# Substitutions in a minibinder against a Pseudomonas ArsR family regulator

Our target is an ArsR family transcriptional regulator from Pseudomonas, possibly one domain of it: MSTTTHKLAVPIQAHGDQLTELTLRRPTPQEIRNIKVFPYVLGEDNRPVAETEAASKYIAVCAGIPPSSVNQLDIFDLNTLVWMVIGFFLKPATKAPDSEAPSN

We start from this 82-residue minibinder: SVQLTEEQREMLEITKEFAQKWSLQKLRRERNFIRRHKANYRAEAEGAGGLSEDDRANLLFLAKTISFLERKVRRREAEEAQ

Structure prediction before any mutation:
């Protein structure tokens, strides 16, 4: 199971600890079924646009942190993590996920 | 011969489950996106020296996803026409 580590620009609190980085694993099938939606939507140009509410749920389960900790993320870190989560759905497990928005 | 991984099979089934509730417009957008993604994936992999066994499984997964979405689009279009 592949994981990716992101060093936070701004630390957060989770499980009673200050975290300066998060390690994200791919979501399990059951977690995807529970969230019920993909973390992106497609615009009229068929390009992915982040669906931030769903993506935040994926960040919580993939990083193993509570939703309240996700709410602490600096907007720069949140954007990075959102695209990492979306990358899990767009790239196979054998490729490293992108930490940036897609360039097409 | 090339086969889907277990993760890929599970993801295909999840996509089928979610797609039951998608509008025709959303089905078309997803199909079109996955077609473009597959083409980009193939081009990138071939530019990196050719298709690995993992690349072939990944392309098969994308192809099966496209095939499912195309069939579902065609069924929905037929239903709305009549």
């Amino acid at each position: 199971m592949s994981t990716t580590t992101h060093k936070l620009a701004v630390p957060i609190q989770a499980h009673g600890d200050q975290l300066t980085e998060l390690t994200l694993r791919r979501p399990t099938p059951q977690e995807i079924r529970n969230i019920k939606v993909f973390p992106y939507v497609l615009g009229e140009d068929n390009r992915p646009v982040a669906e931030t509410e769903a993506a935040s749920k994926y960040i919580a389960v993939c990083a193993g942190i509570p939703p309240s900790s996700v709410n602490q993320l600096d907007i720069f870190d949140l954007n990075t993590l959102v695209w990492m989560v979306i990358g899990f759905f767009l790239k196979p497990a054998t490729k490293a996920p992108d930490s940036e928005a897609p360039s097409n | 011969s090339v086969q889907l991984t277990e993760e890929q099979r599970e993801m295909l089934e999840i996509t089928k489950e979610f797609a039951q509730k998608w509008s025709l417009q959303k089905l078309r957008r997803e199909r079109n996106f996955i077609r473009r993604h597959k083409a980009n994936y193939r081009a990138e992999a071939e530019g990196a020296g050719g298709l690995s066994e993992d690349d072939r499984a990944n392309l098969l997964f994308l192809a099966k996803t496209i095939s499912f979405l195309e069939r579902k689009v065609r069924r929905r279009e037929a239903e709305e026409a009549q």

Let's walk across the site. Binder helix 1 lies against the target's Pro29, Ile32, Arg33, Phe38 and Phe89. Helix 2 meets target Leu42, Pro48 and Leu90, and helix 3 reaches the target loop from Pro92 to Lys95. Every structure and binding outcome here is predicted; nothing is measured.

## Trial 1: glutamate 10 to leucine, arginine 29 to proline

Together, these substitutions bring a large predicted loss. In the incumbent, our best design so far, Glu10 touches target Pro29, and Arg29 hydrogen-bonds to the backbone of target Leu42. The variant cannot be placed reliably. Proline may disrupt helix 2, but we cannot separate the two effects.

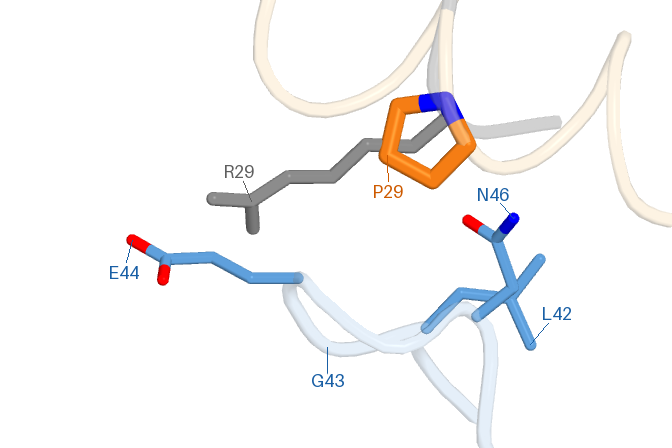
Arginine 29 to proline, old side chain gray and new orange, with target Leu42, Gly43, Glu44 and Asn46 in blue. These views use one predicted model apiece and draw its polar contacts as dashes; some don't hold up in repeat predictions, and the text doesn't count them.

## Trial 2: glutamate 7 to valine, aspartate 54 to glutamine

This pair gives a predicted loss. Valine forfeits helix 1's salt bridge to target Arg26, while position 54, in helix 3, leaves target Thr94 and just grazes Ala93. Binder Tyr41 and Asp55 also lose target Lys95, so weaker charge pairing may contribute.

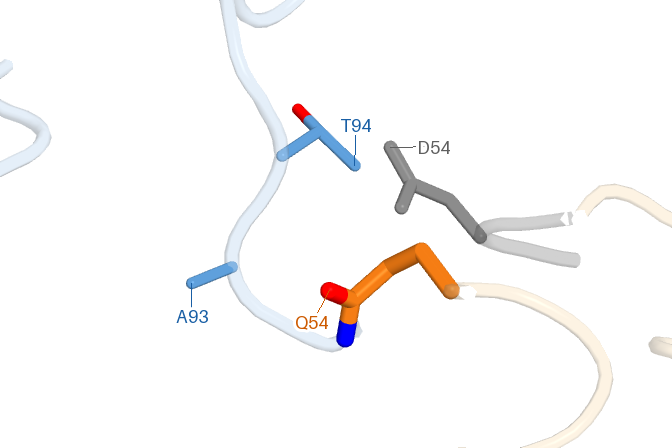
Aspartate 54 to glutamine, beside target Ala93 and Thr94.

## Trial 3: tryptophan 22 to isoleucine

Isoleucine produces a predicted loss. Trp22, in a binder loop, rests on target Phe38, and without it the docking becomes uncertain. A smaller, branched side chain probably cannot replace that aromatic contact.

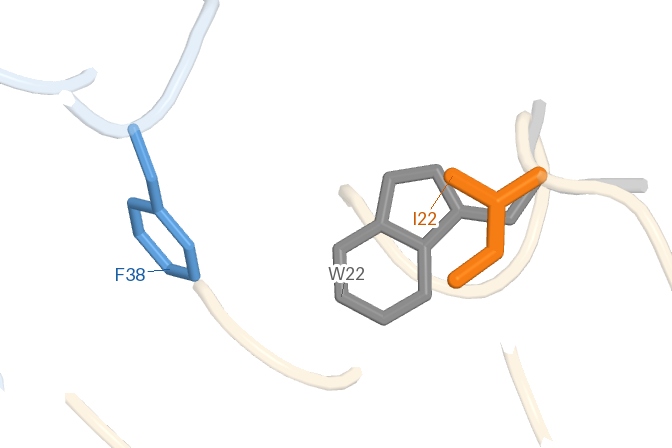
Tryptophan 22 to isoleucine, beside target Phe38.

## Trial 4: isoleucine 14 to aspartate

Here the predicted loss is large. Ile14, in helix 1, nestles among target Pro29, Ile32 and Arg33. Aspartate yields no dependable complex, plausibly because it removes nonpolar packing and buries a charge.

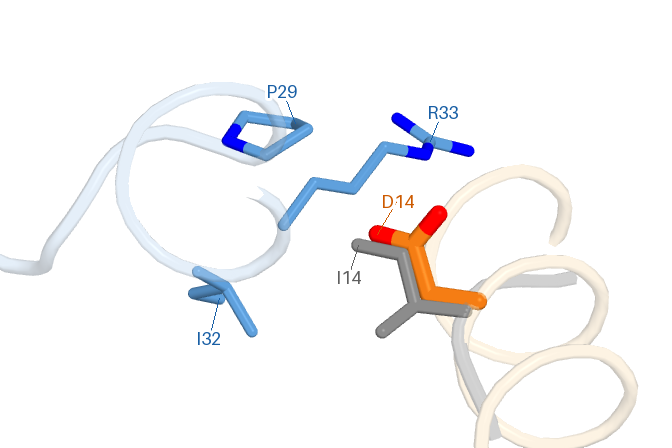
Isoleucine 14 to aspartate, laid onto the incumbent's pose, with target Pro29, Ile32 and Arg33.

## Trial 5: glutamate 10 to serine, glutamate 17 to glutamine

Neutralizing both residues causes a large predicted loss, leaving the binder's position unresolved. Serine offers less surface to target Pro29, and glutamine cannot keep Glu17's salt bridge with target Arg33. Either could matter.

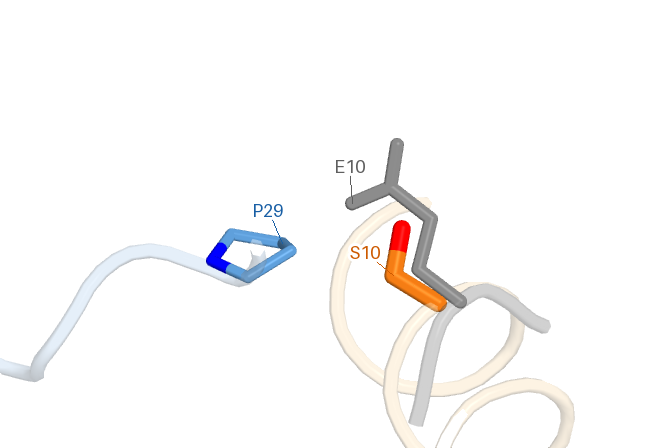
Glutamate 10 to serine, beside target Pro29.

## Trial 6: isoleucine 14 to tryptophan

With tryptophan, we see a large predicted loss and no convincing arrangement. Its ring is hydrophobic, but probably too bulky for isoleucine's place against target Pro29, Ile32 and Arg33.

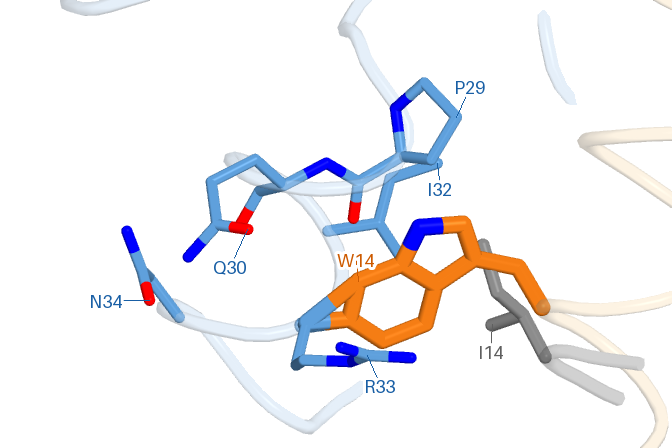
Isoleucine 14 to tryptophan, among target Pro29, Gln30, Ile32, Arg33 and Asn34.

## Trial 7: phenylalanine 18 to asparagine

The result is a large predicted loss. From helix 1, Phe18 covers target Ile32, Lys36, Val37 and Phe38. Small, polar asparagine presumably leaves that patch unfilled, and no clear binding mode emerges.

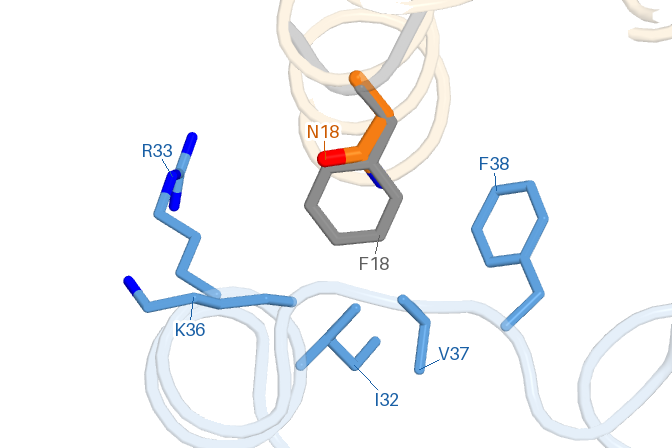
Phenylalanine 18 to asparagine, laid onto the incumbent's pose, with target Ile32, Lys36, Val37 and Phe38.

## Trial 8: methionine 11 to histidine

Histidine leads to a large predicted loss. Met11, in helix 1, leans on target Phe89, whereas the variant's placement is doubtful. A rigid, polar ring may suit that surface less than flexible, nonpolar methionine.

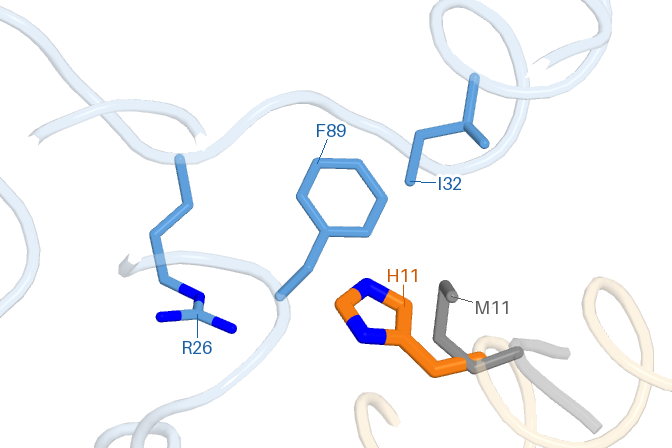
Methionine 11 to histidine, near target Arg26, Ile32 and Phe89.

## Trial 9: isoleucine 14 to glutamate

Glutamate also gives a large predicted loss, without a trustworthy complex. Though longer than aspartate, it likely brings the same problem: a carboxylate against nonpolar target Pro29 and Ile32.

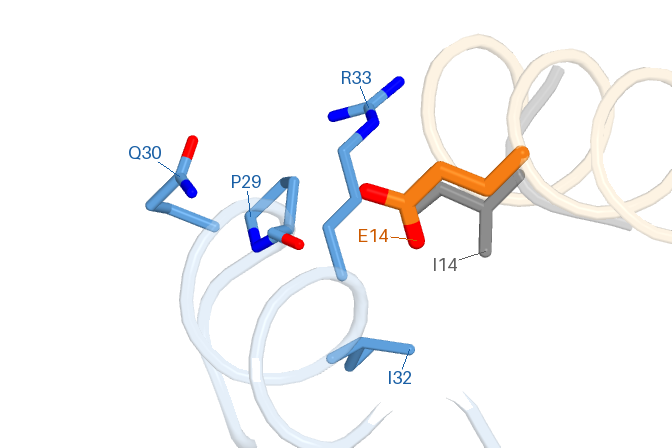
Isoleucine 14 to glutamate, laid onto the incumbent's pose, with target Pro29, Ile32 and Arg33.

## Trial 10: methionine 11 to glutamate

A large predicted loss follows, and the docking is unreliable. Taken with histidine, this suggests that target Phe89 favors a nonpolar neighbor.

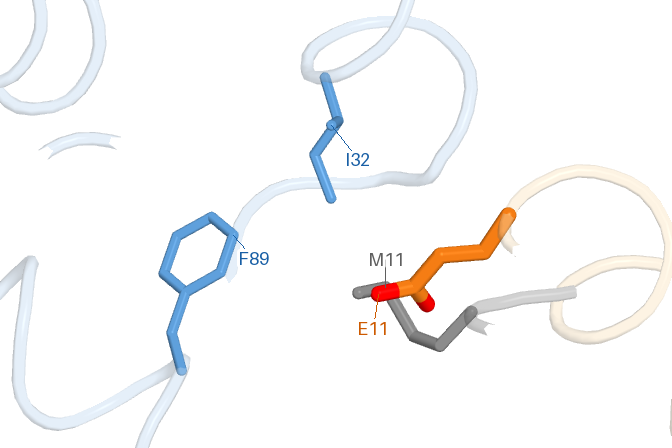
Methionine 11 to glutamate, near target Ile32 and Phe89.

## Trial 11: isoleucine 14 to methionine

This substitution registers a large predicted loss, with no settled placement. Methionine is nonpolar and similar in size, so charge and bulk cannot explain all four replacements. The niche beside target Ile32 may need isoleucine's branched shape.

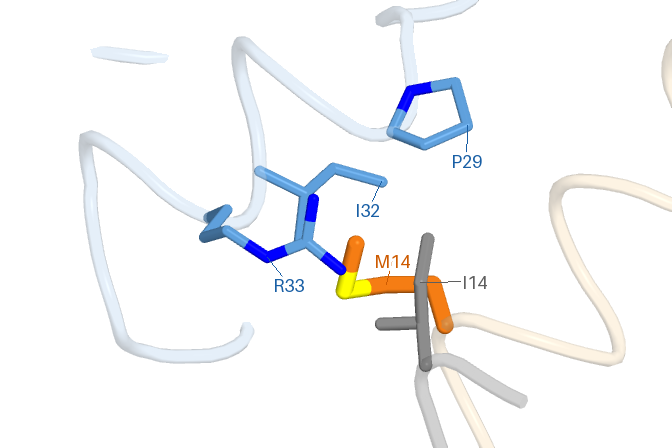
Isoleucine 14 to methionine, among target Pro29, Ile32 and Arg33.

## Trial 12: tryptophan 22 to proline, arginine 36 to methionine

For this pair, the predicted loss is large and the geometry uncertain. Proline removes the ring facing target Phe38, and methionine cannot reproduce Arg36's hydrogen bond from helix 2 to the backbone of target Asn46. Their separate costs are unknown.

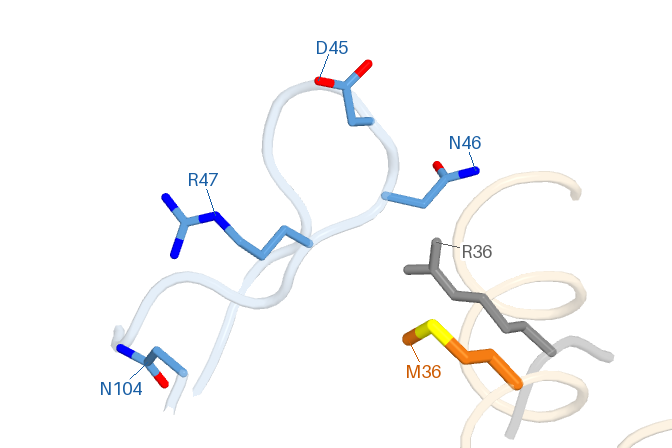
Arginine 36 to methionine, near target Asp45, Asn46, Arg47 and Asn104.

## Trial 13: histidine 37 to methionine

Methionine brings a large predicted gain. In helix 2, His37 hydrogen-bonds to the backbone of target Leu90; Met37 packs against that leucine instead, probably a better match for its nonpolar side chain. Binder Phe33 also picks up target Tyr40. Helix 1 adds contacts with target Pro29 while giving up others with Arg26, Ile32 and Phe89. We carry Met37 forward in the new incumbent.

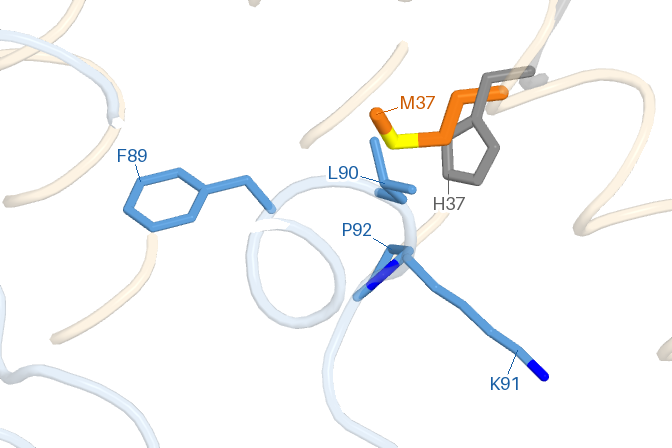
Histidine 37 to methionine, beside target Phe89, Leu90, Lys91 and Pro92.

## Trial 14: leucine 4 to phenylalanine, asparagine 58 to tryptophan

Together, these give a predicted gain. In helix 3, Asn58 touches target Pro92 and hydrogen-bonds to the Ala93 backbone. Trp58 gives up that bond but spreads across target Leu90, Lys91 and Pro92. Helix 1's contacts shift back, and binder Glu44 loses a salt bridge with target Lys91.

Position 4, in a binder loop, has no lasting target contact either way. Broader packing by tryptophan is a plausible explanation, but neither substitution is tested alone. Both join the incumbent.

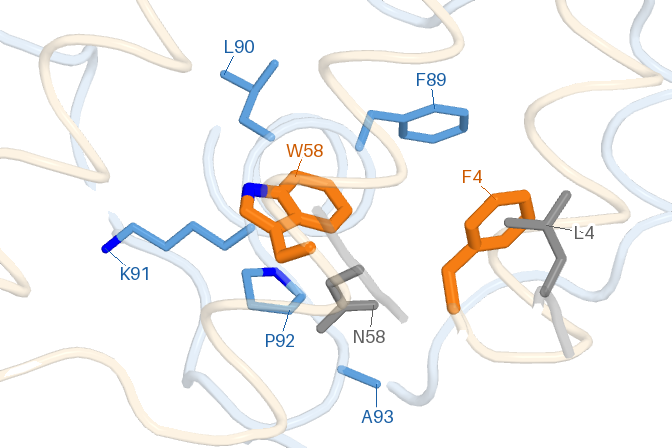
Asparagine 58 to tryptophan and leucine 4 to phenylalanine, with target Phe89 through Ala93.

## Trial 15: glutamate 13 to phenylalanine, phenylalanine 18 to aspartate

This combination shows a large predicted loss and cannot be docked with confidence. Binder Glu13 only brushes target Arg33, whereas Phe18 covers the patch around target Val37. Losing that ring may be the main cost, as the asparagine trial suggests, though position 13 could contribute.

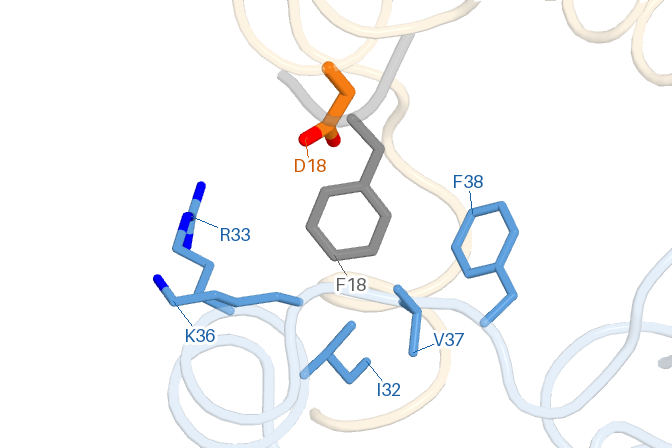
Phenylalanine 18 to aspartate, laid onto the incumbent's pose, with target Ile32, Lys36, Val37 and Phe38.

## Trial 16: glutamate 17 to glycine

Glycine gives a predicted loss. Binder Glu17 lies along target Arg33 and pairs with its charge, while glycine makes no sustained contact. It may also loosen helix 1.

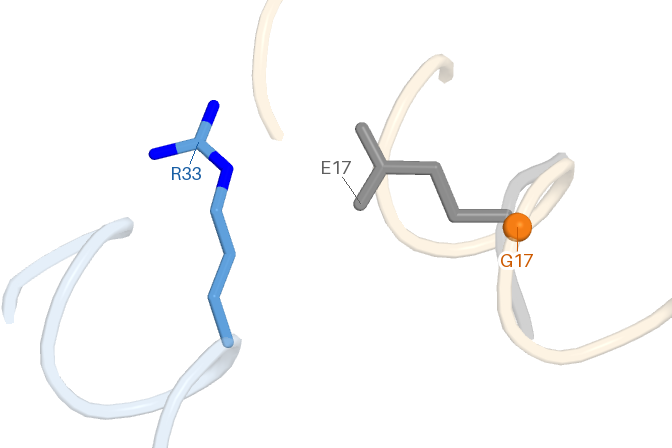
Glutamate 17 to glycine, beside target Arg33.

## The resulting design

The best design carries Phe4, Met37 and Trp58, with a confidently modelled interface and a large predicted gain over the start: SVQFTEEQREMLEITKEFAQKWSLQKLRRERNFIRRMKANYRAEAEGAGGLSEDDRAWLLFLAKTISFLERKVRRREAEEAQ

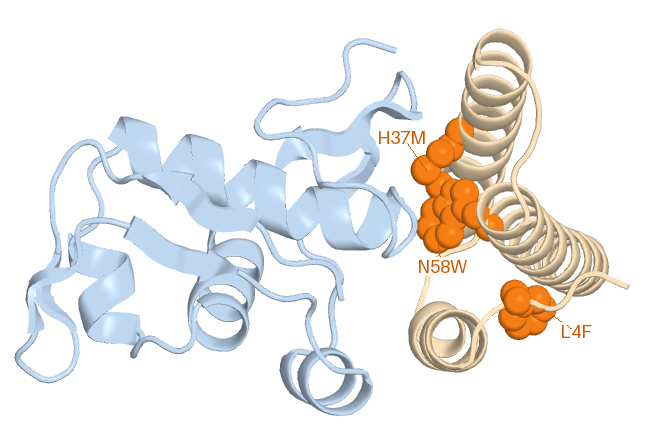
The whole final complex, target pale blue and binder pale orange, with binder Phe4, Met37 and Trp58 as orange spheres.

So what does this target want? Along helix 1 and the following loop, the predictions favor well-fitted nonpolar side chains: Met11 against target Phe89, branched Ile14 against Pro29 and Ile32, and aromatic Phe18 and Trp22 around Phe38. From helices 2 and 3, they favor Met37 on target Leu90 and, less certainly, Trp58 across Leu90 to Pro92. Binder Phe33 also packs here, though it is never varied.

Around that core, the predictions favor keeping binder Glu17 opposite target Arg33. Paired substitutions give weaker support for binder Glu7 opposite target Arg26, and for binder Arg29 and Arg36 bonding to the target backbone. They argue against polar or charged residues at binder positions 11, 14 and 18, against reshaping Ile14 even with another hydrophobic residue, and probably against proline or glycine in the contacting helices.